# A nanobody against a T9SS sorting domain

The target is the T9SS type A sorting domain-containing protein of an Ignavibacteriaceae bacterium, possibly just one domain of it. The site is a face of strands with adjoining loops, where hydrophobic side chains lie among charged ones.

Target sequence: MRYSIPNVGAQCIVPVQLKVYDILGNEVATLVNEEKAVGYYEVEWDASRVASGVYIYRLAAGSFVSTKKMMILK

Starting nanobody: QVQLQESGGGLVQAGGSLRLSCTTSGLTFGLAAVSWFRQAPGEEREFVGAIDPSDGSTDYADSVKGRFTISRDNAKNTFYLQMNSLKTEDTAVYYCAALRDGGGPSGGLYTYWGQGTQVTVSS

Folding the sequences together gives this model.
């Protein structure tokens, strides 16, 4: 998965969480949980052990929050 | 606050069509997904399909793909489930659900449910 950390004010490095939820809102994975600088990043989610279906990833970077729906096919 | 109300259910013959509506309040903030589920008597609730309000993308369960379509109205407060080529197996109570982001770095996603609308497909 590709994600970007936007400019969230004067800070160069912000706390970042990237989590995956199922369509019912249950948390199923944490992909990133660390401080990161503004920039463009990529992380793999090994979805081999989750069911096919719709999942939501949620990016929180400092005060910035964004979600995106994705479909897992097996 | 997000509130959901389904409508449009009823009795329809196999092969027919029906459109369900899900009217939402608190519409534009934090919606990660709007989805439709259904539950037949004695069965577990089944995912039908979902729409991402930010880009309009849709995904469907294999059992309904090609027959059902999810869309949103121009005022962005109502979501539709268009059901075509209905089969007796589609008989169920249909629910809309919204996944809402609570906001902030410690927030998560919360699911809100409608009350359901009965769809009955007769042969």
């Amino acid at each position: 998965m590709r994600y970007s950390i936007p400019n969230v004010g004067a800070q160069c490095i912000v706390p970042v969480q990237l989590k995956v939820y199922d369509i019912l809102g249950n948390e199923v994975a944490t992909l990133v949980n660390e401080e990161k600088a503004v920039g463009y990043y990529e992380v793999e989610w090994d979805a081999s052990r989750v069911a096919s279906g719709v999942y939501i990833y949620r990016l929180a970077a400092g005060s910035f929050v964004s979600t995106k729906k994705m479909m897992i096919l097996k | 606050q997000v509130q959901l109300q389904e409508s449009g259910g009823g009795l329809v013959q196999a092969g027919g069509s029906l459109r369900l509506s899900c009217t939402t309040s608190g519409l534009t903030f934090g919606l990660a997904a709007v989805s439709w589920f259904r539950q037949a008597p004695g069965e577990e609730r089944e995912f039908v399909g979902a729409i991402d309000p930010s880009d309009g993308s849709t995904d469907y369960a294999d059992s309904v793909k090609g027959r059902f379509t999810i869309s949103r109205d121009n005022a962005k407060n109502t979501f539709y489930l268009q059901m075509n080529s209905l089969k007796t197996e589609d008989t169920a109570v249909y629910y809309c659900a919204a996944l809402r982001d609570g906001g902030g770095p410690s927030g998560g996603l919360y699911t809100y449910w409608g009350q359901g609308t009965q769809v009955t497909v007769s042969s």

Every structure and binding outcome here comes from computational prediction, not measurement. Numbering runs sequentially along each chain and follows no antibody scheme. Residues belong to the binder unless marked as the target's. Each design modifies the incumbent, the best design so far, and is compared with it.

## Across the three CDRs

Q: Consider S35R+D55E+L109F. Ser35 in CDR1 touches target Ile23, Asp55 in CDR2 has no regular partner, and Leu109 in CDR3 rests on target Tyr21, Ile56 and Arg58. Do the changes raise, lower or preserve predicted binding?

A: They lower it greatly, and no reliable pose emerges. Arginine beside a hydrophobic residue and a rigid ring replacing leucine could each disturb the fit.

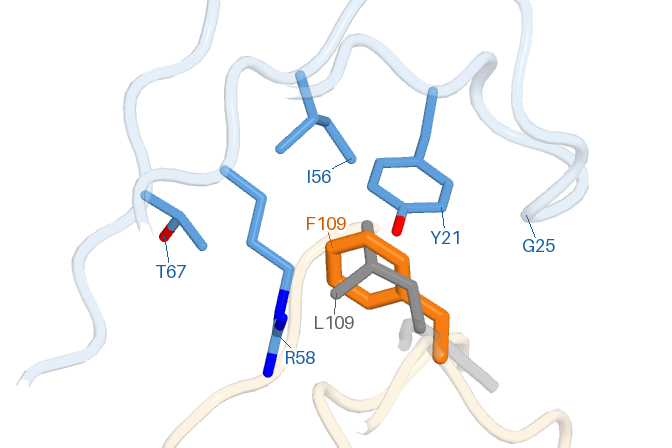
L109F among target Tyr21, Ile56 and Arg58, with the old side chain gray, the new one orange and target residues blue. Throughout, dashed lines are the polar contacts of just the one model drawn; a bond that most other predictions lack is treated as absent in the text.

Q: What's the verdict on A32L+S57G? Ala32 in CDR1 meets target Thr67, while Ser57 in CDR2 hydrogen-bonds to target Lys69.

A: Unfavourable, with weaker predicted binding. Gly57 loses its bond, and Leu32 makes a backbone hydrogen bond to target Lys69. Asp52 trades its bond to that lysine's backbone for a salt bridge, and Ser35 leaves target Ile23. The binder seems to sit differently.

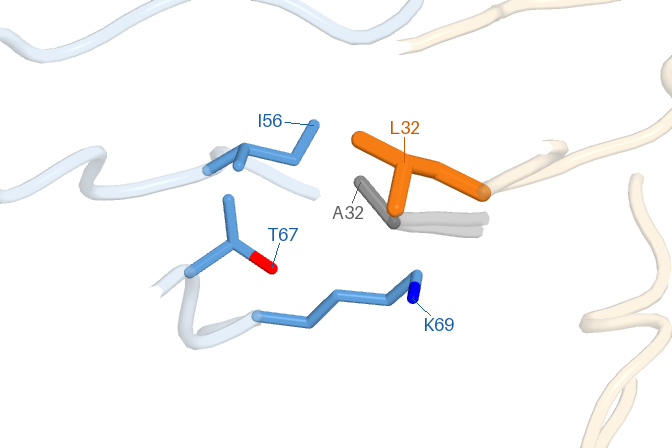
A32L near target Ile56, Thr67 and Lys69.

Q: Is A50F+G104E+L109I a gain or a loss? Ala50 in CDR2 grazes target Ile23 and Lys69, the Gly104 backbone in CDR3 bonds to target Arg58, and Leu109 covers target Tyr21, Ile56 and Arg58.

A: A large predicted loss. Phe50 reaches target Ile23, Val54 and Lys69, and Glu104 keeps the backbone bond. However, Ile109 misses target Ile56, while Ser35 and Phe47 lose hydrophobic contacts. The new ring may displace existing packing.

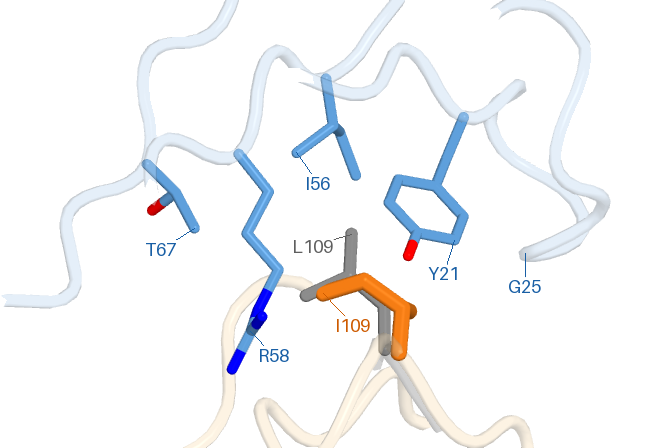
L109I beside target Tyr21, Ile56 and Arg58.

Q: Relative to the incumbent, is D52E+S57Y+G104W tighter or looser? In CDR2, Asp52 bonds to the backbone of target Lys69 and Ser57 bonds to the same residue. Gly104 holds target Arg58 through its backbone.

A: Far looser by prediction, without a dependable pose. All three hydrogen-bonding residues grow, which may spoil their short-range geometry.

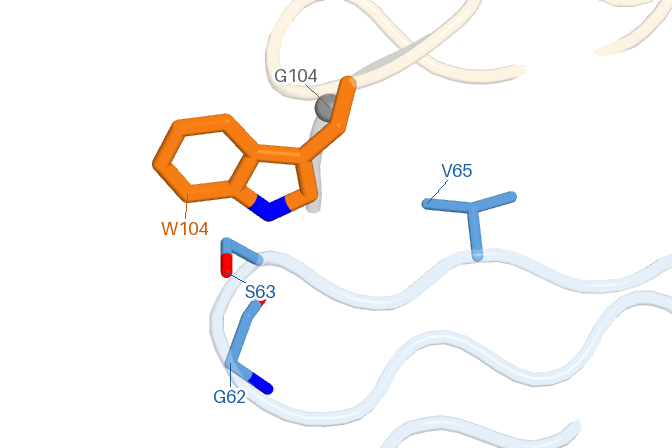
G104W near target Gly62, Ser63 and Val65.

## CDR3 between target Arg58 and Ile23

Q: Consider D101G+G108T. Asp101 forms a salt bridge with target Arg58, and Gly108 brushes target Tyr21 and Arg58. What happens to binding?

A: It is predicted to fall sharply, and the binder's placement is uncertain. Glycine cannot replace the charge pair, and β-branched threonine may restrict the loop's bend.

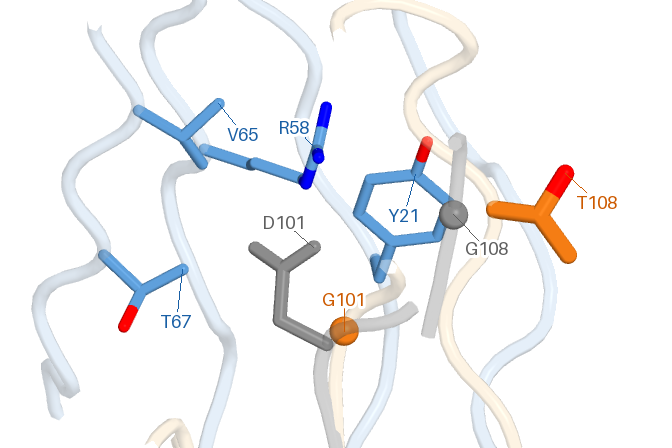
D101G+G108T around target Tyr21, Arg58 and Val65.

Q: What's the verdict on G107M+L109R+T111L? The Gly107 backbone bonds to target Arg58, Leu109 lies against target Tyr21, Ile56 and Arg58, and Thr111 bonds to the backbone of target Leu24.

A: Strongly unfavourable in the model, which finds no convincing pose. Arg109 is a plausible culprit, bringing positive charge to a hydrophobic patch beside another arginine, though it is not tested alone.

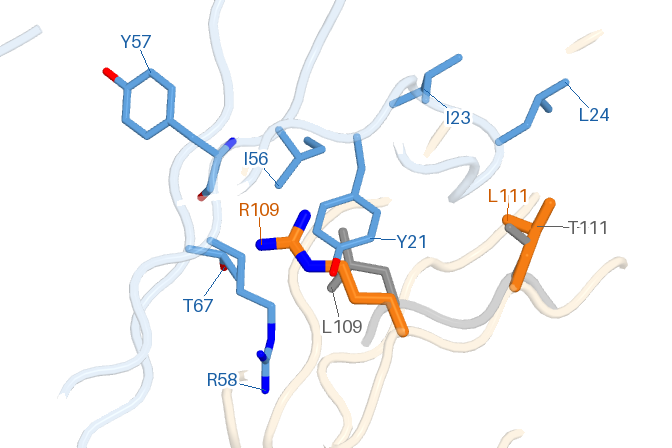
L109R+T111L overlaid on the incumbent's pose, near target Tyr21, Leu24, Ile56 and Arg58.

Q: Would you call D55S+L99M a gain or a loss? Asp55 makes no consistent contact, while Leu99 sits on target Ile23 and Ile56.

A: A heavy predicted loss, with no settled pose. Methionine remains hydrophobic but may fill the space less snugly than branched leucine. Losing the charge of Asp55 could also matter.

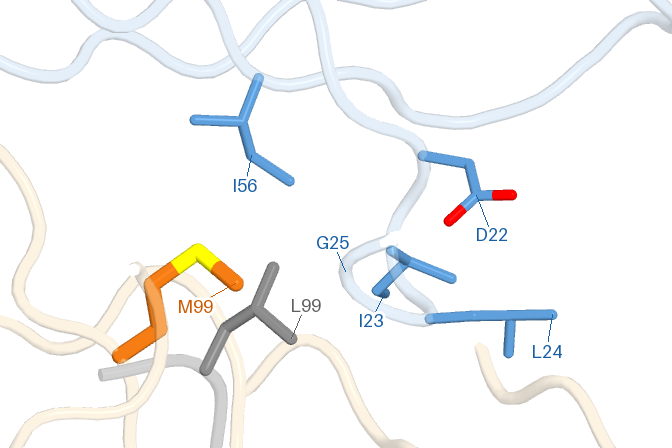
L99M near target Ile23, Leu24 and Ile56.

Q: Is D55P+L99P+D101N a tighter or a looser binder? It replaces the unpartnered Asp55, the Leu99 that meets target Ile23 and Ile56, and the Asp101 paired with target Arg58.

A: Much looser, as computed, and no trustworthy pose appears. Asparagine has aspartate's shape without its charge, and the prolines may distort both loops.

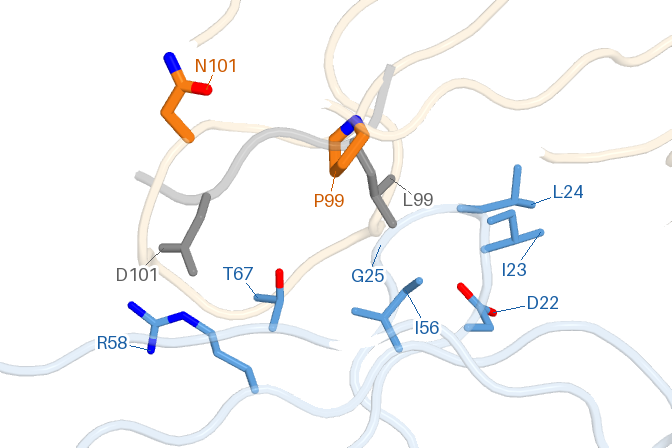
L99P+D101N overlaid on the incumbent's pose, near target Ile23, Ile56 and Arg58.

## Around target Lys69, Arg58 and Ile23

Q: Consider D52W+G103Y. Asp52 touches target Lys69 and bonds to its backbone, while Gly103 only skims target Arg58. Does binding rise, fall or hold?

A: It is predicted to fall. Trp52 lies against target Ile56 and Lys69 without the hydrogen bond, and Tyr103 makes only glancing contacts. Ser35, Phe47 and Asp59 each lose a hydrophobic partner, suggesting that the added bulk shifts the binder.

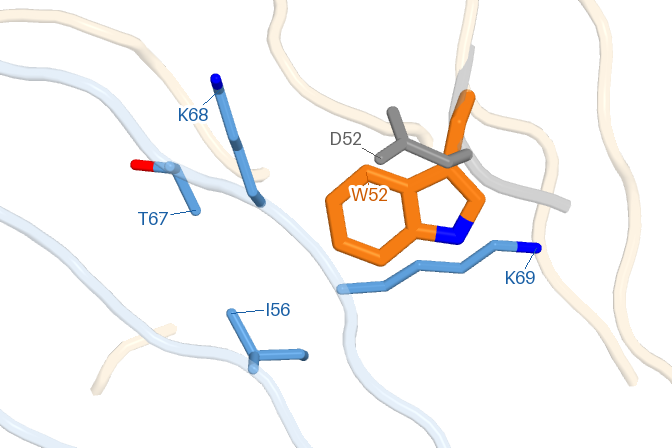
D52W beside target Ile56, Thr67 and Lys69.

Q: What's the verdict on D101E+L109R? Both original residues meet target Arg58, Asp101 by a salt bridge and Leu109 by packing that extends to target Tyr21 and Ile56.

A: Very unfavourable for predicted binding, with the pose unresolved. Glutamate keeps the charge but may reach too far, and Arg109 may be repelled by the target's arginine.

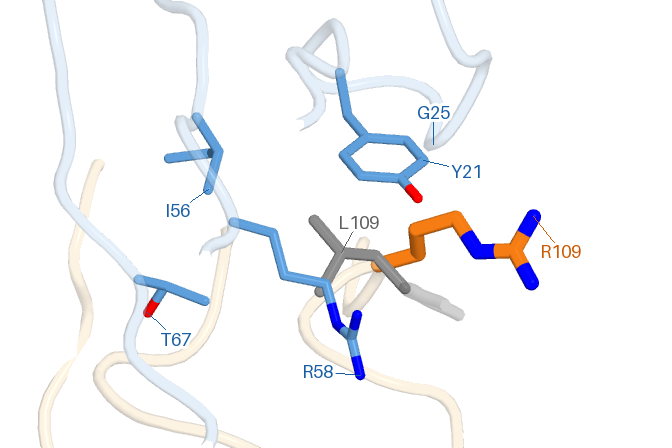
L109R among target Tyr21, Ile56 and Arg58.

Q: In your view, is S35N+L99Y a gain or a loss? Ser35 and Leu99 both touch target Ile23, and Leu99 also reaches target Ile56.

A: A large loss in the prediction, which cannot place the binder confidently. Two bigger side chains with polar ends probably crowd this hydrophobic spot.

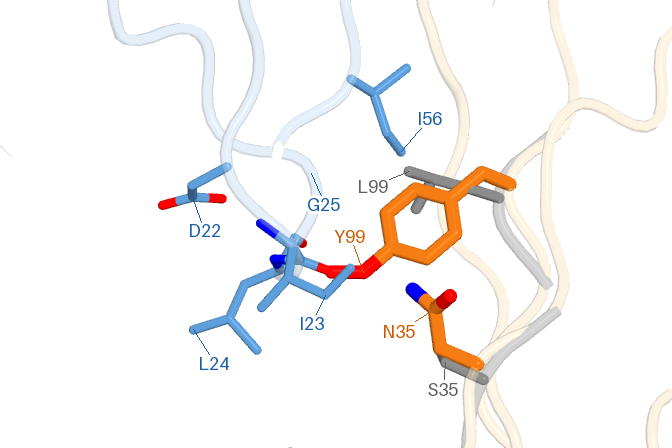
S35N+L99Y around target Ile23, Leu24 and Ile56.

Q: Compared with the incumbent, is S57Q+D59Q tighter or looser? Ser57 hydrogen-bonds to target Lys69. Its CDR2 neighbour Asp59 forms a salt bridge with that lysine and touches target Val54 and Met71.

A: Looser, according to the model. Gln59 retains the packing but loses the salt bridge, Gln57 finds no lasting partner, and Asp52 loses its bond to the target backbone. The lysine appears to prefer short polar partners and a negative charge.

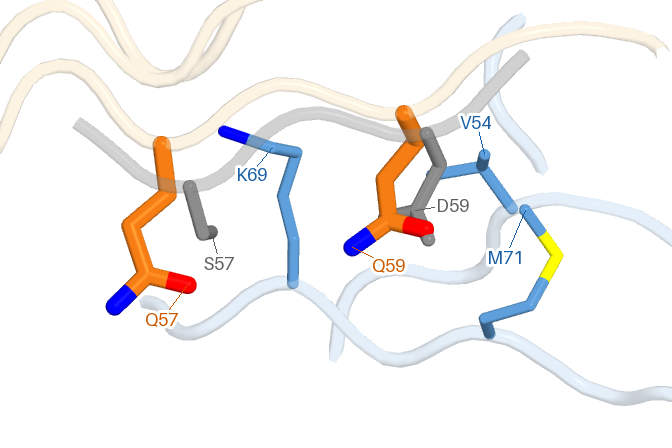
S57Q+D59Q near target Val54, Lys69 and Met71.

Q: Consider D101E+G107P. Asp101 holds target Arg58 by charge, and Gly107 holds it through the backbone. How does binding respond?

A: Predicted binding drops steeply, leaving no credible pose. Proline may bend the backbone away from the arginine. Both designs containing Glu101 fare badly, so its length is suspect too.

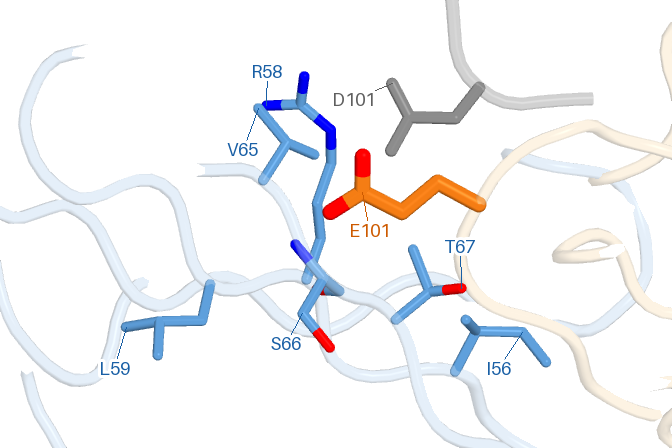
D101E overlaid on the incumbent's pose, near target Arg58, Val65 and Thr67.

## The middle and end of CDR3

Q: What's the verdict on G103R+P105L+T111V? Gly103 grazes target Arg58, Pro105 lightly brushes target Gln17, Arg58, Ala60 and Gly62, and Thr111 bonds to the backbone of target Leu24.

A: Favourable: predicted binding improves, and this design becomes the incumbent. Leu105 settles onto target Pro15, Val16, Gln17 and Ala60. Val111, shaped like threonine but nonpolar, swaps the hydrogen bond for packing against target Leu24. Arg103 stays peripheral. Added hydrophobic contact is the likely reason, although no single change can be credited.

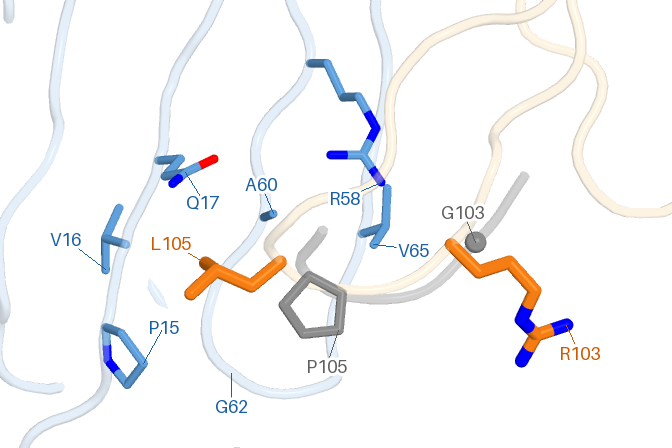
G103R+P105L near target Pro15, Val16, Gln17, Arg58 and Ala60.

Q: Would you judge R103Q+G107D a gain or a loss? Arg103 skims target Arg58 and Val65, and the Gly107 backbone bonds to target Arg58.

A: A predicted gain, so both changes join the incumbent. Gln103 remains peripheral, Asp107 keeps the backbone bond, and Leu105 loses target Val16. These contacts do not explain the gain. Removing a positive charge and adding a negative one near the target's arginine may help, though no new salt bridge appears.

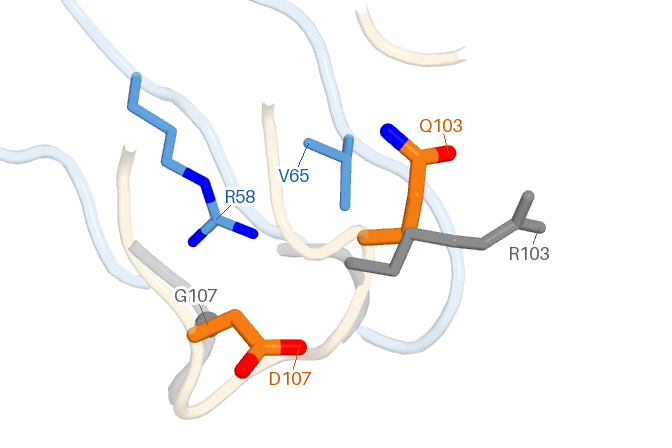
R103Q+G107D near target Arg58 and Val65.

Q: Relative to this incumbent, is A32I+D107G tighter or looser? Ala32 rests on target Thr67, and the Asp107 backbone bonds to target Arg58.

A: Predicted to be far looser. Gly107 keeps the bond, and Ile32 keeps its contact while adding a backbone bond to target Lys69. Yet Ser57 loses that lysine, Asp52 exchanges its hydrogen bond for a salt bridge, and Phe47 leaves target Val54. Bulk at position 32 may shift CDR2, and the lost negative charge may add to the cost.

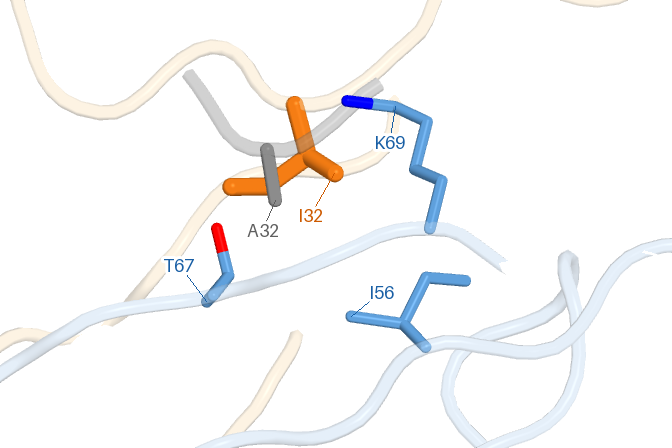
A32I near target Ile56, Thr67 and Lys69.

Q: Consider A32L+L105R+D107G. Ala32 meets target Thr67, Leu105 covers target Pro15, Gln17 and Ala60, and the Asp107 backbone holds target Arg58. Is binding raised, lowered or preserved?

A: Greatly lowered in the model. Gly107 retains the bond, but Arg105 abandons the leucine's patch and merely grazes target Arg58. Leu32 makes only faint contacts, and Phe47 loses target Ile23 and Val54. Reduced packing and a more positive loop probably both contribute.

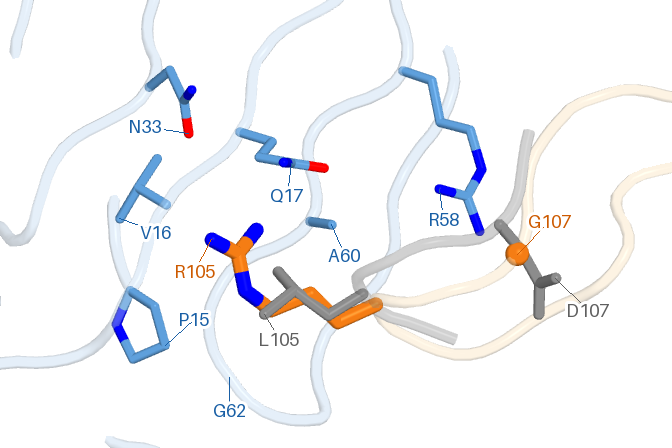
L105R+D107G near target Pro15, Gln17, Arg58 and Ala60.

Q: What's the verdict on Q103V+G104M? Gln103 brushes target Arg58 and Val65, while the Gly104 backbone bonds to target Arg58.

A: Strongly unfavourable for computed binding, with no firm pose. Every replacement of Gly104 belongs to a much poorer design, hinting that the loop needs glycine's flexibility, although other changes always accompany it.

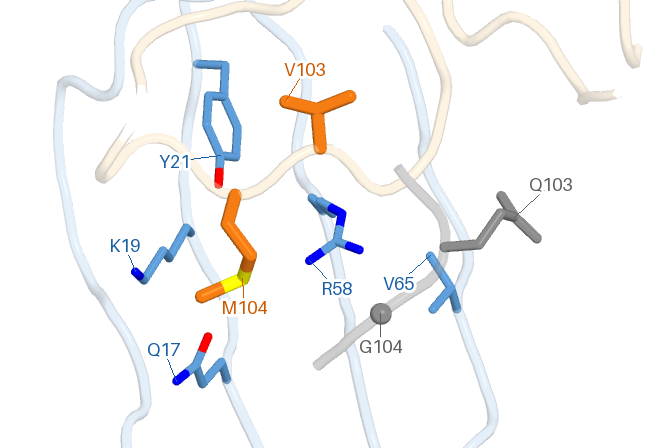
Q103V+G104M overlaid on the incumbent's pose, near target Gln17, Arg58 and Val65.

## CDR1 and CDR2 over target Ile23

Q: Is S35W+A50E a gain or a loss? Ser35 lies against target Ile23, and Ala50 is in faint contact with target Ile23 and Lys69.

A: A large predicted loss. Trp35 reaches target Ile23 and Ile56, and Glu50 forms a salt bridge with target Lys69. However, Ala32 leaves target Thr67, and framework Phe37 and Phe47 lose target Leu24 and Ile23 respectively. The new contacts seem to come at the expense of the overall fit.

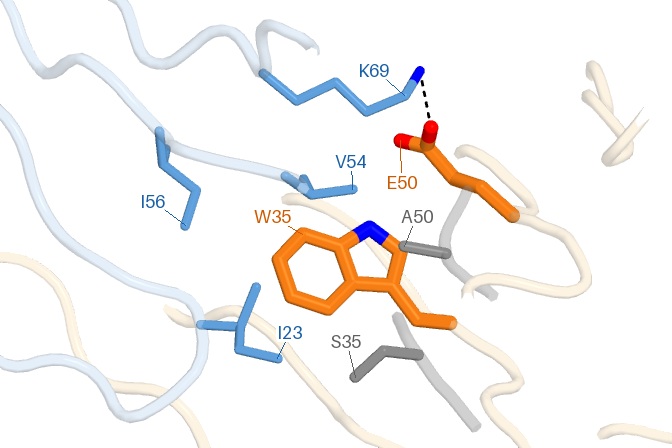
S35W+A50E near target Ile23, Val54, Ile56 and Lys69.

## What this target wants

The best design carries G103Q+P105L+G107D+T111V. It is predicted to bind far better than the starting nanobody, with moderate confidence in the modelled interface.

Final sequence: QVQLQESGGGLVQAGGSLRLSCTTSGLTFGLAAVSWFRQAPGEEREFVGAIDPSDGSTDYADSVKGRFTISRDNAKNTFYLQMNSLKTEDTAVYYCAALRDGQGLSDGLYVYWGQGTQVTVSS

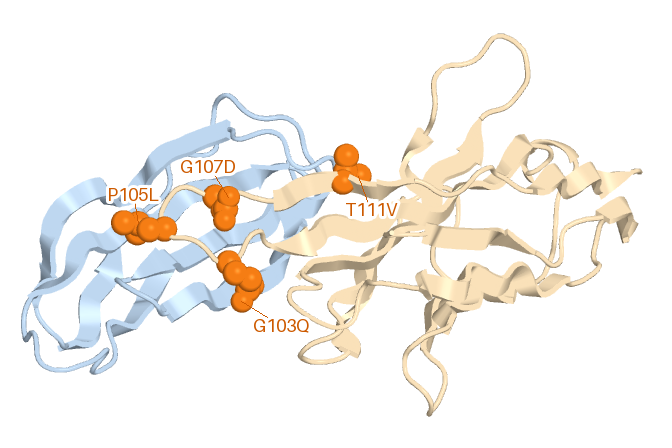
The final complex, with the target pale blue, the binder pale orange and side chains that differ from the start as orange spheres.

The predictions favour hydrophobic cover for target Ile23 and Leu24, supplied by Leu99, Val111 and framework Phe37, Phe47 and Trp113. They also favour leucine at 109, against target Tyr21, Ile56 and Arg58, and at 105, against target Pro15, Gln17 and Ala60.

The target's basic residues appear to want short, acidic or polar partners. Target Arg58 takes a salt bridge from Asp101 and backbone bonds from Gly104 and Asp107, with neutral Gln103 nearby. Target Lys69 takes hydrogen bonds from Asp52 and Ser57 and a salt bridge from Asp59.

The predictions argue against enlarging positions 32, 35, 50, 52 or 104, replacing Leu99, Asp101 or Leu109, and putting arginine at 105 or 109. Because changes always come in groups, these preferences are inferences. Overall, the modelled interface favours keeping the central fit while tuning packing and charge along CDR3.